# Redesigning a minibinder for a bacterial nuclease-domain protein

Target, a bacterial Phage-Barnase-EndoU-ColicinE5/D-RelE like nuclease 3 domain-containing protein (possibly one domain of it): MAARDFSRAGETFIDYKGQLNEIIYAILTPLGYHVYVSAEAIRHIEKHQIASKHKDKIAYILNNPDLVTPNHEEPDTHIFYKSLSGSLLLAAPVHLMNEFRFLATMYEIPYIKGVAQGLISANDFLYVRGGFRWKRWK

Starting minibinder, 63 residues: MEPETLRKVDREDFELRLLKKGDRYEVKAYRKSGGKKRRILDLPVRSRERAERIFDAVLEVLQ

Predicted starting complex, target first:
């Protein structure tokens, strides 16, 4: 599948918390950069009741998000969002470390909570999929 | 302790409140449909300034 790049699978890197990560694959995003997905990120996702059920969609979400925003509380972070159902989103934070980008985790969040927490703001959208209705979520 | 309502916007399809309860603030939002309301946000916040900003951001999305 053109979306997954396994050329560096099995290679390791040290993340910003000093933890060793093993690469599974990379995904090209619509922002023009690749994001690495590690075994450690998958393990973090396993802890979420809803998001853990959508691990098979990680590559799709990173390649085809509905929305991408910065995280103003963590300026080296982009958050990729995909609508799951109704007003619920999957949120996938990506850490930008030097020229290295890696998925930290994925969790579920109600859209209105993302707005309330300042994660979702129209003035800060880095990417919006054509046709995504972000303003009046049902 | 009984919460004090500091701001309230009540519309046909939603209600948004900013409350003070003791030393904390709460932003609560509700969706209205068919004469019933369902809570869609209940967010505790420690500072008035942040609670006001949250209230305004949520109001912009709901209107």
């Amino acid at each position: 599948m053109a979306a997954r790049d396994f050329s560096r699978a099995g290679e390791t890197f040290i993340d910003y918390k000093g933890q060793l990560n093993e690469i599974i694959y990379a995904i090209l995003t619509p922002l023009g950069y690749h994001v690495y997905v590690s075994a450690e990120a998958i393990r973090h996702i396993e802890k979420h009741q809803i998001a853990s059920k959508h691990k098979d969609k990680i590559a799709y979400i990173l390649n085809n998000p509905d929305l991408v925003t910065p995280n103003h509380e963590e300026p080296d972070t982009h958050i990729f969002y995909k609508s799951l159902s109704g007003s619920l989103l999957l949120a996938a934070p990506v850490h930008l470390m030097n020229e290295f980008r890696f998925l930290a985790t994925m969790y579920e969040i109600p859209y209105i909570k993302g707005v309330a927490q300042g994660l979702i703001s129209a003035n800060d959208f880095l990417y919006v999929r054509g046709g995504f209705r972000w303003k009046r979520w049902k | 302790m009984e919460p004090e309502t500091l701001r309230k916007v009540d519309r046909e399809d939603f209600e948004l409140r900013l409350l003070k309860k003791g030393d904390r603030y709460e932003v609560k939002a509700y969706r209205k449909s068919g004469g019933k309301k369902r809570r869609i946000l209940d967010l505790p916040v420690r500072s008035r300034e942040r609670a006001e900003r949250i209230f305004d951001a949520v109001l912009e999305v709901l209107q």

The target site has a helical part (Y111, I112, K113, V115, A116, Q117) and a loop of basic residues and tryptophans (R133, W134, K135, R136, W137, K138). Structures and binding outcomes here are all computed, not measured.

Each design changes the baseline, the best binder so far. Residues belong to the binder unless marked as the target's.

## 1. L62Y

L62 sits in the C-terminal tail. Its contacts are unknown, because the starting binder has no reliable placement on the target.

The design ranks better and becomes the baseline. Y62 rests against target Y111, I112 and W137, where its broad ring probably offers more packing surface than leucine.

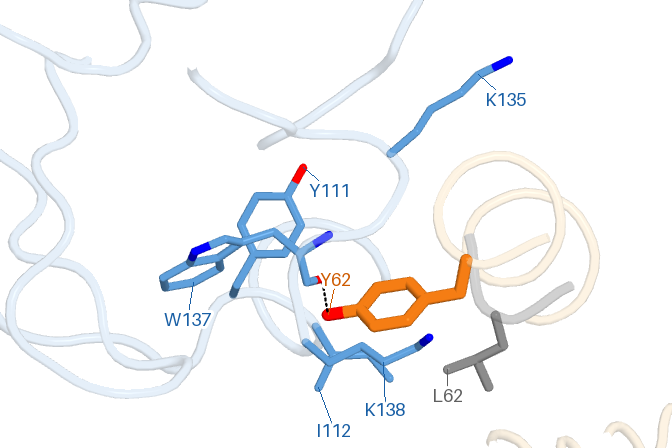
L62Y, with the old side chain gray, the new one orange, and target Y111, I112, K135, W137 and K138 blue. Each close-up shows one of several predicted models, with close polar atoms joined by dashes; the text goes by what most predictions agree on, which may be fewer bonds.

## 2. E60L

E60, in the helix, grazes target K135.

The modelled interaction gets weaker, and the binder's placement becomes uncertain. Leucine may forfeit an attraction between glutamate and the basic target loop.

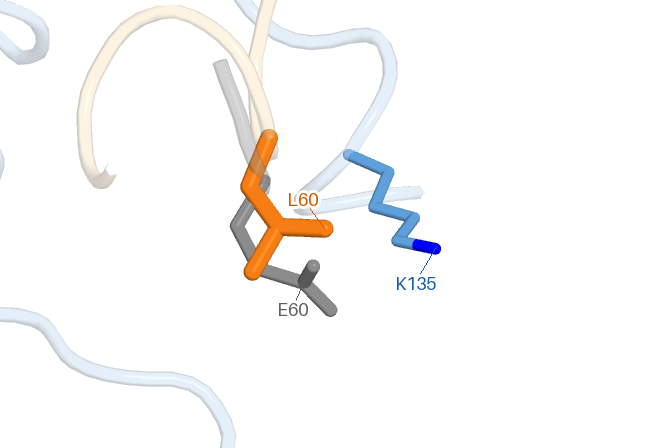
E60L with target K135.

## 3. A57L

Helix residue A57 makes only light contact with target V115.

This change ranks worse, with no dependable pose. There may be too little room for leucine where the binder's helix meets the target.

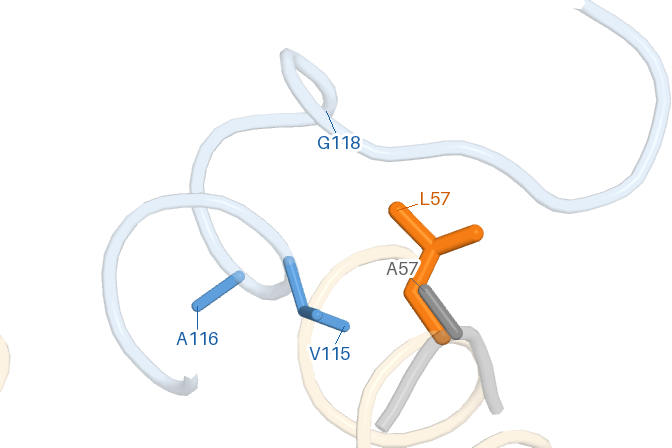
A57L with target V115, A116 and G118.

## 4. E2P, D13E, L43Y

Loop residues E2 and D13 have no lasting target contact. L43, on strand 4, lies against target A116.

The modelled interaction gets stronger, and all three changes join the baseline. Y43 keeps target A116 and also reaches Q117, while P2 and E13 stay off the interface. The longer aromatic side chain is a plausible cause, though it is not tested alone.

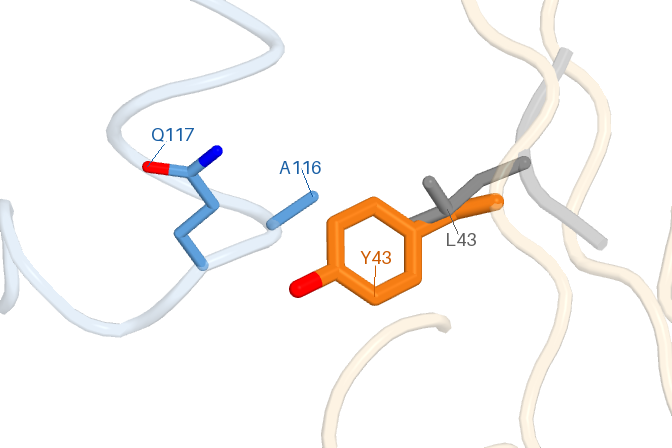
L43Y with target A116 and Q117.

## 5. I54E, A57S, V58E

Along one face of the helix, I54 meets target A116, A57 brushes target V115, and V58 covers target I112 and A116.

The design ranks far worse and has no reliable pose. Charged glutamates probably suit this nonpolar patch poorly, since burying them strips away their water.

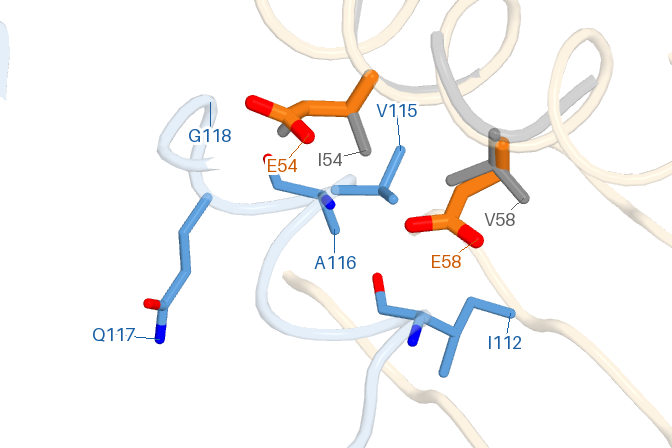
V58E and I54E laid onto the earlier design's pose, with target I112, V115, A116, Q117 and G118.

## 6. V61S, Y62L

At the helix end, V61 nestles against target Y111, V115 and W134, and its backbone hydrogen-bonds to that of target R136. Y62 contacts target Y111, I112 and R136 in this baseline.

Together the changes weaken the modelled interaction. S61 retains only target V115, and L62 only target I112. Smaller side chains seem to cover less of the aromatic surface, and the backbone bond is gone too.

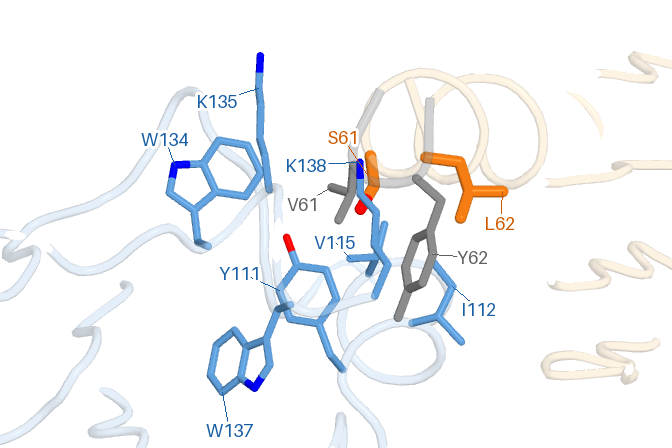
V61S and Y62L with target Y111, I112, V115, W134, K135, W137 and K138.

## 7. R31V, Y43W

R31, on strand 3, has no consistent target contact. Y43 lies over target A116 and Q117.

The pair ranks far worse. W43 touches the same residues and V31 still has no steady partner, so the contacts do not explain the drop.

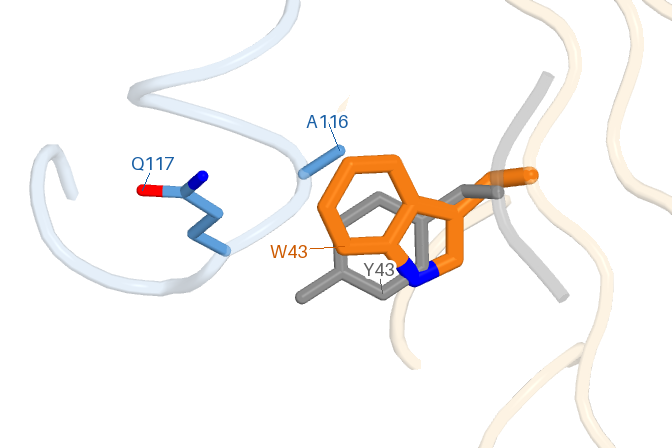
Y43W with target A116 and Q117.

## 8. Y62E, Q63Y

Y62 leans on target Y111, I112 and R136, while the terminal Q63 just reaches target W137.

The modelled interaction gets much weaker. E62 only skims target R136 and W137, and Y63 finds no stable contact. The tail apparently gives up its packing without gaining a replacement.

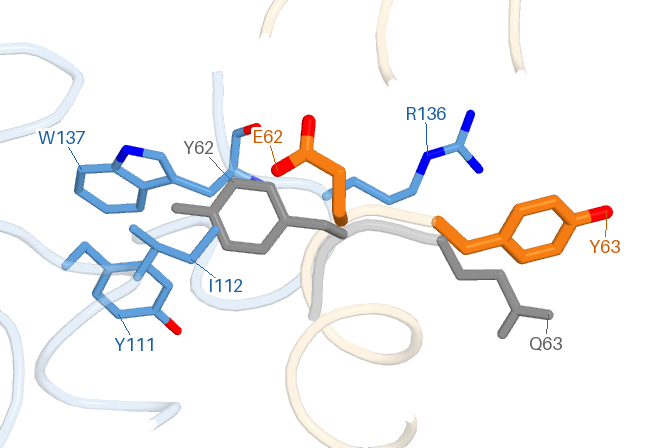
Y62E and Q63Y with target Y111, I112, R136 and W137.

## 9. E13A, Y43H, V58P

E13 has no steady partner on the target. Y43 contacts target A116 and Q117, and V58 contacts target I112 and A116.

This design ranks far worse, and its placement is unresolved. Proline lacks the backbone NH that a helix needs, making V58P a likely contributor, although the three effects cannot be separated.

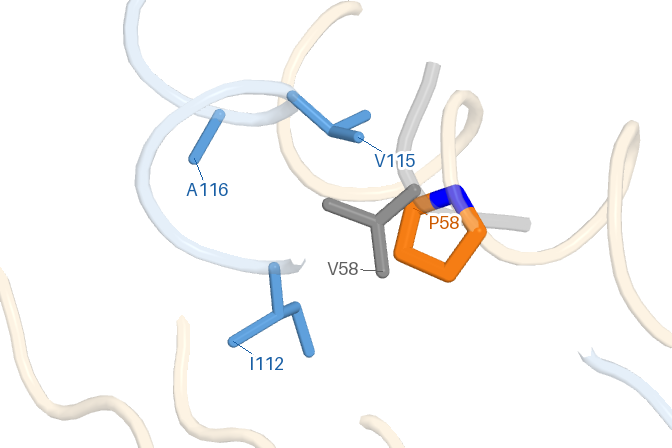
V58P laid onto the earlier design's pose, with target I112, V115 and A116.

## 10. I54M, E60D, V61M

I54 sits against target A116, and E60 grazes target A122 and K135. V61 touches target Y111, V115 and W134 and bonds to the target R136 backbone.

The result is a much weaker modelled interaction with no trustworthy pose. Long, flexible methionines may fit less snugly than branched residues, and aspartate tends to destabilize helices.

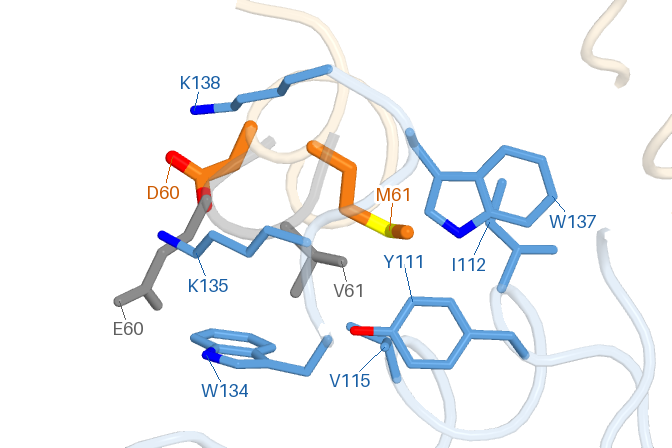
V61M and E60D with target Y111, I112, V115, W134, K135, W137 and K138.

## 11. E60D, V61P, Q63E

V61 bridges the target's helix and loop. Nearby, E60 lightly touches target A122 and K135, and Q63 brushes target W137.

The combination ranks far worse and cannot be placed reliably. Proline may distort the helix end and disturb the backbone bond to target R136, though the other changes could contribute.

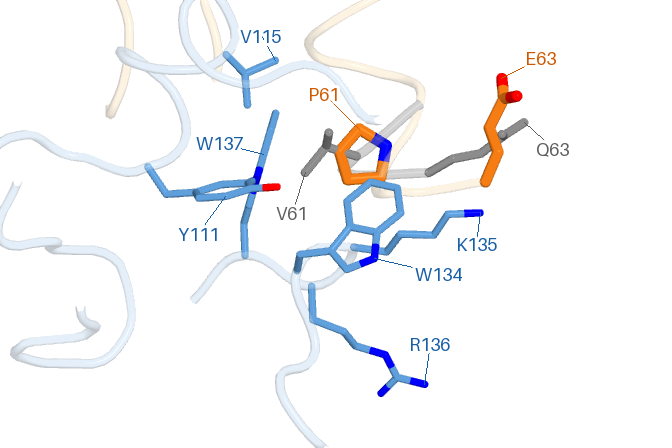
V61P and Q63E with target Y111, V115, W134, K135, R136 and W137.

## 12. A29R

A29, on strand 3, is in marginal contact with target I112.

With arginine, the modelled interaction gets far weaker and no clear pose emerges. A long, charged side chain probably crowds the nonpolar packing around target I112.

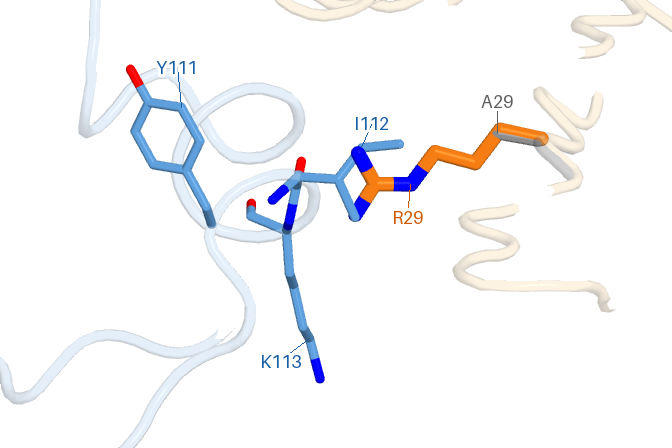
A29R laid onto the earlier design's pose, with target Y111, I112 and K113.

## 13. L41M, V61I, Q63Y

L41, on strand 4, covers target I112 and A116. V61 engages target Y111, V115, W134 and the R136 backbone, while Q63 skims target W137.

The design ranks far worse, with an uncertain pose. The changes at 41 and 61 preserve nonpolar character, so exact shape may matter, but Q63Y could also be responsible.

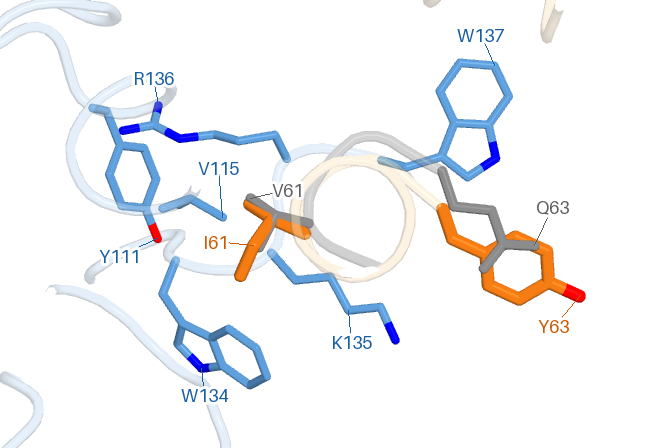
V61I and Q63Y with target Y111, V115, W134, K135, R136 and W137.

## 14. Y62V, Q63I

In the tail, Y62 rests on target Y111, I112 and R136, and Q63 makes slight contact with target W137.

The modelled interaction gets much stronger, and both changes enter the baseline. V62 meets target W137. I63 lies along target K135 through K138 and forms backbone hydrogen bonds with target R136 and W137.

Elsewhere, E13 gains packing and a backbone bond with target K138, and I40 gains target W137, while V61 loses target W134. Valine and isoleucine favor extended backbones, which may let the tail pair with the target loop like a strand.

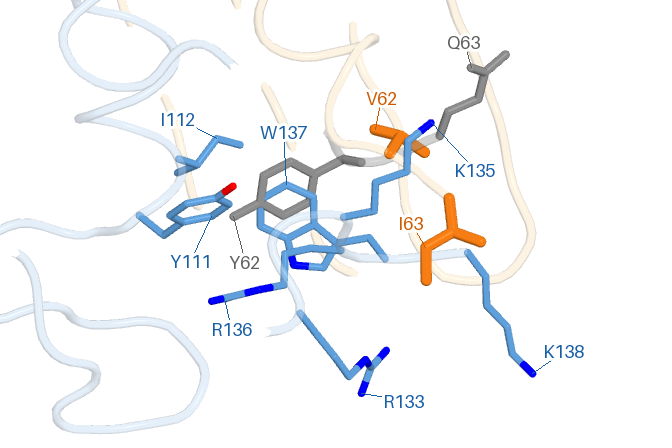
Q63I and Y62V with target Y111, I112, R133, K135, R136, W137 and K138.

## 15. R31Y, L41F, V61T

R31 now lies against target W137, and L41 against target I112 and A116. V61 contacts target Y111 and V115 and bonds to the target R136 backbone.

This set ranks far worse. Y31 adds a hydrogen bond to the target S87 backbone, F41 adds target K113, and T61 adds a backbone bond to target W137. R11 and E12 engage target K138.

However, I40 trades target W137 for P110, and I63 loses its bond to target R136. The tail's pairing may be disturbed, but the contacts give no clear explanation.

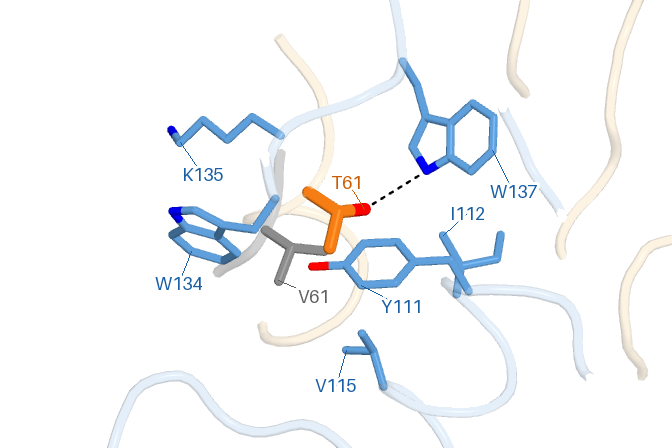
V61T with target Y111, I112, V115, W134, K135 and W137.

## 16. I63Q

I63 runs along target K135 through K138, with backbone bonds to target R136 and W137.

Restoring glutamine makes the modelled interaction much weaker. Q63 only grazes target W137, and E13 lets go of target K138. This single change shows that I63 matters alongside V62, probably because its packing holds the backbone in position to pair.

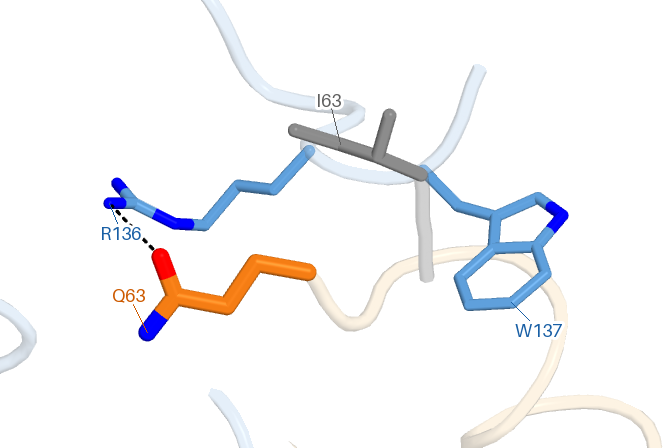
I63Q, with the old binder laid onto the new pose, and target R136 and W137.

## 17. E12P, E13N, V61D

Loop residue E12 brushes target K138, which E13 holds through packing and a backbone bond. V61 meets target Y111, V115 and the R136 backbone.

The design ranks far worse and loses its defined pose. Aspartate puts a charge against a nonpolar surface, and the loop changes may disrupt contact with target K138; either could account for the drop.

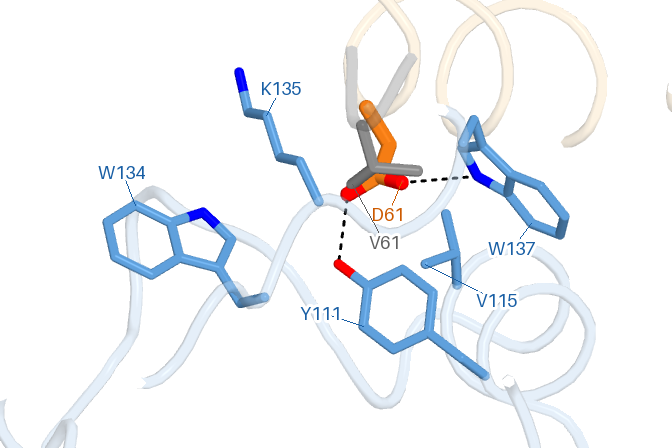
V61D with target Y111, V115, W134, K135 and W137.

## The resulting binder

Design 14 is the best overall, carrying E2P, D13E, L43Y, L62V and Q63I. It ranks far better than the start and has a confidently predicted interface.

Final sequence: MPPETLRKVDREEFELRLLKKGDRYEVKAYRKSGGKKRRILDYPVRSRERAERIFDAVLEVVI

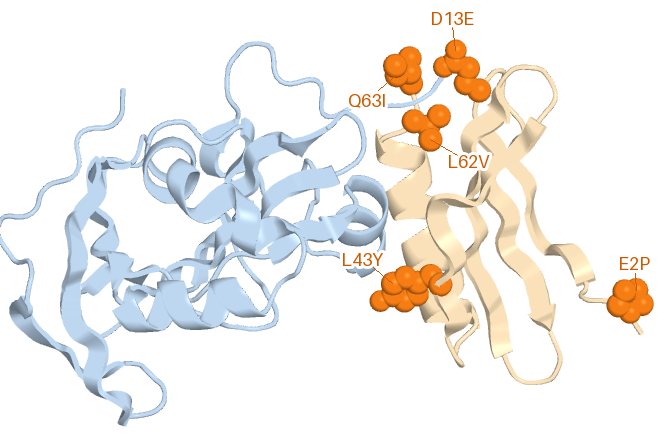
The final complex, with the target pale blue, the binder pale orange, and side chains that differ from the start as orange spheres.

## What this target wants

Against target I112 and A116, the predictions favor a nonpolar face built from F14, I40, L41, I54 and V58, with Y43 extending to target Q117. Compact, nonpolar V61 suits target Y111 and V115. Every design replacing it ranks worse, although each also carries other changes.

At the target loop, they favor backbone pairing supported by a branched, nonpolar tail, V62 and I63, with the clearest evidence for I63. F14, R31 and I40 also gather around target W137, while E13 bonds to the target K138 backbone.

The predictions argue against leucine at 57 and arginine at 29, where alanine ranks better, and against trading E60 for leucine. Combined changes also suggest avoiding charges or prolines on the helix's contact face.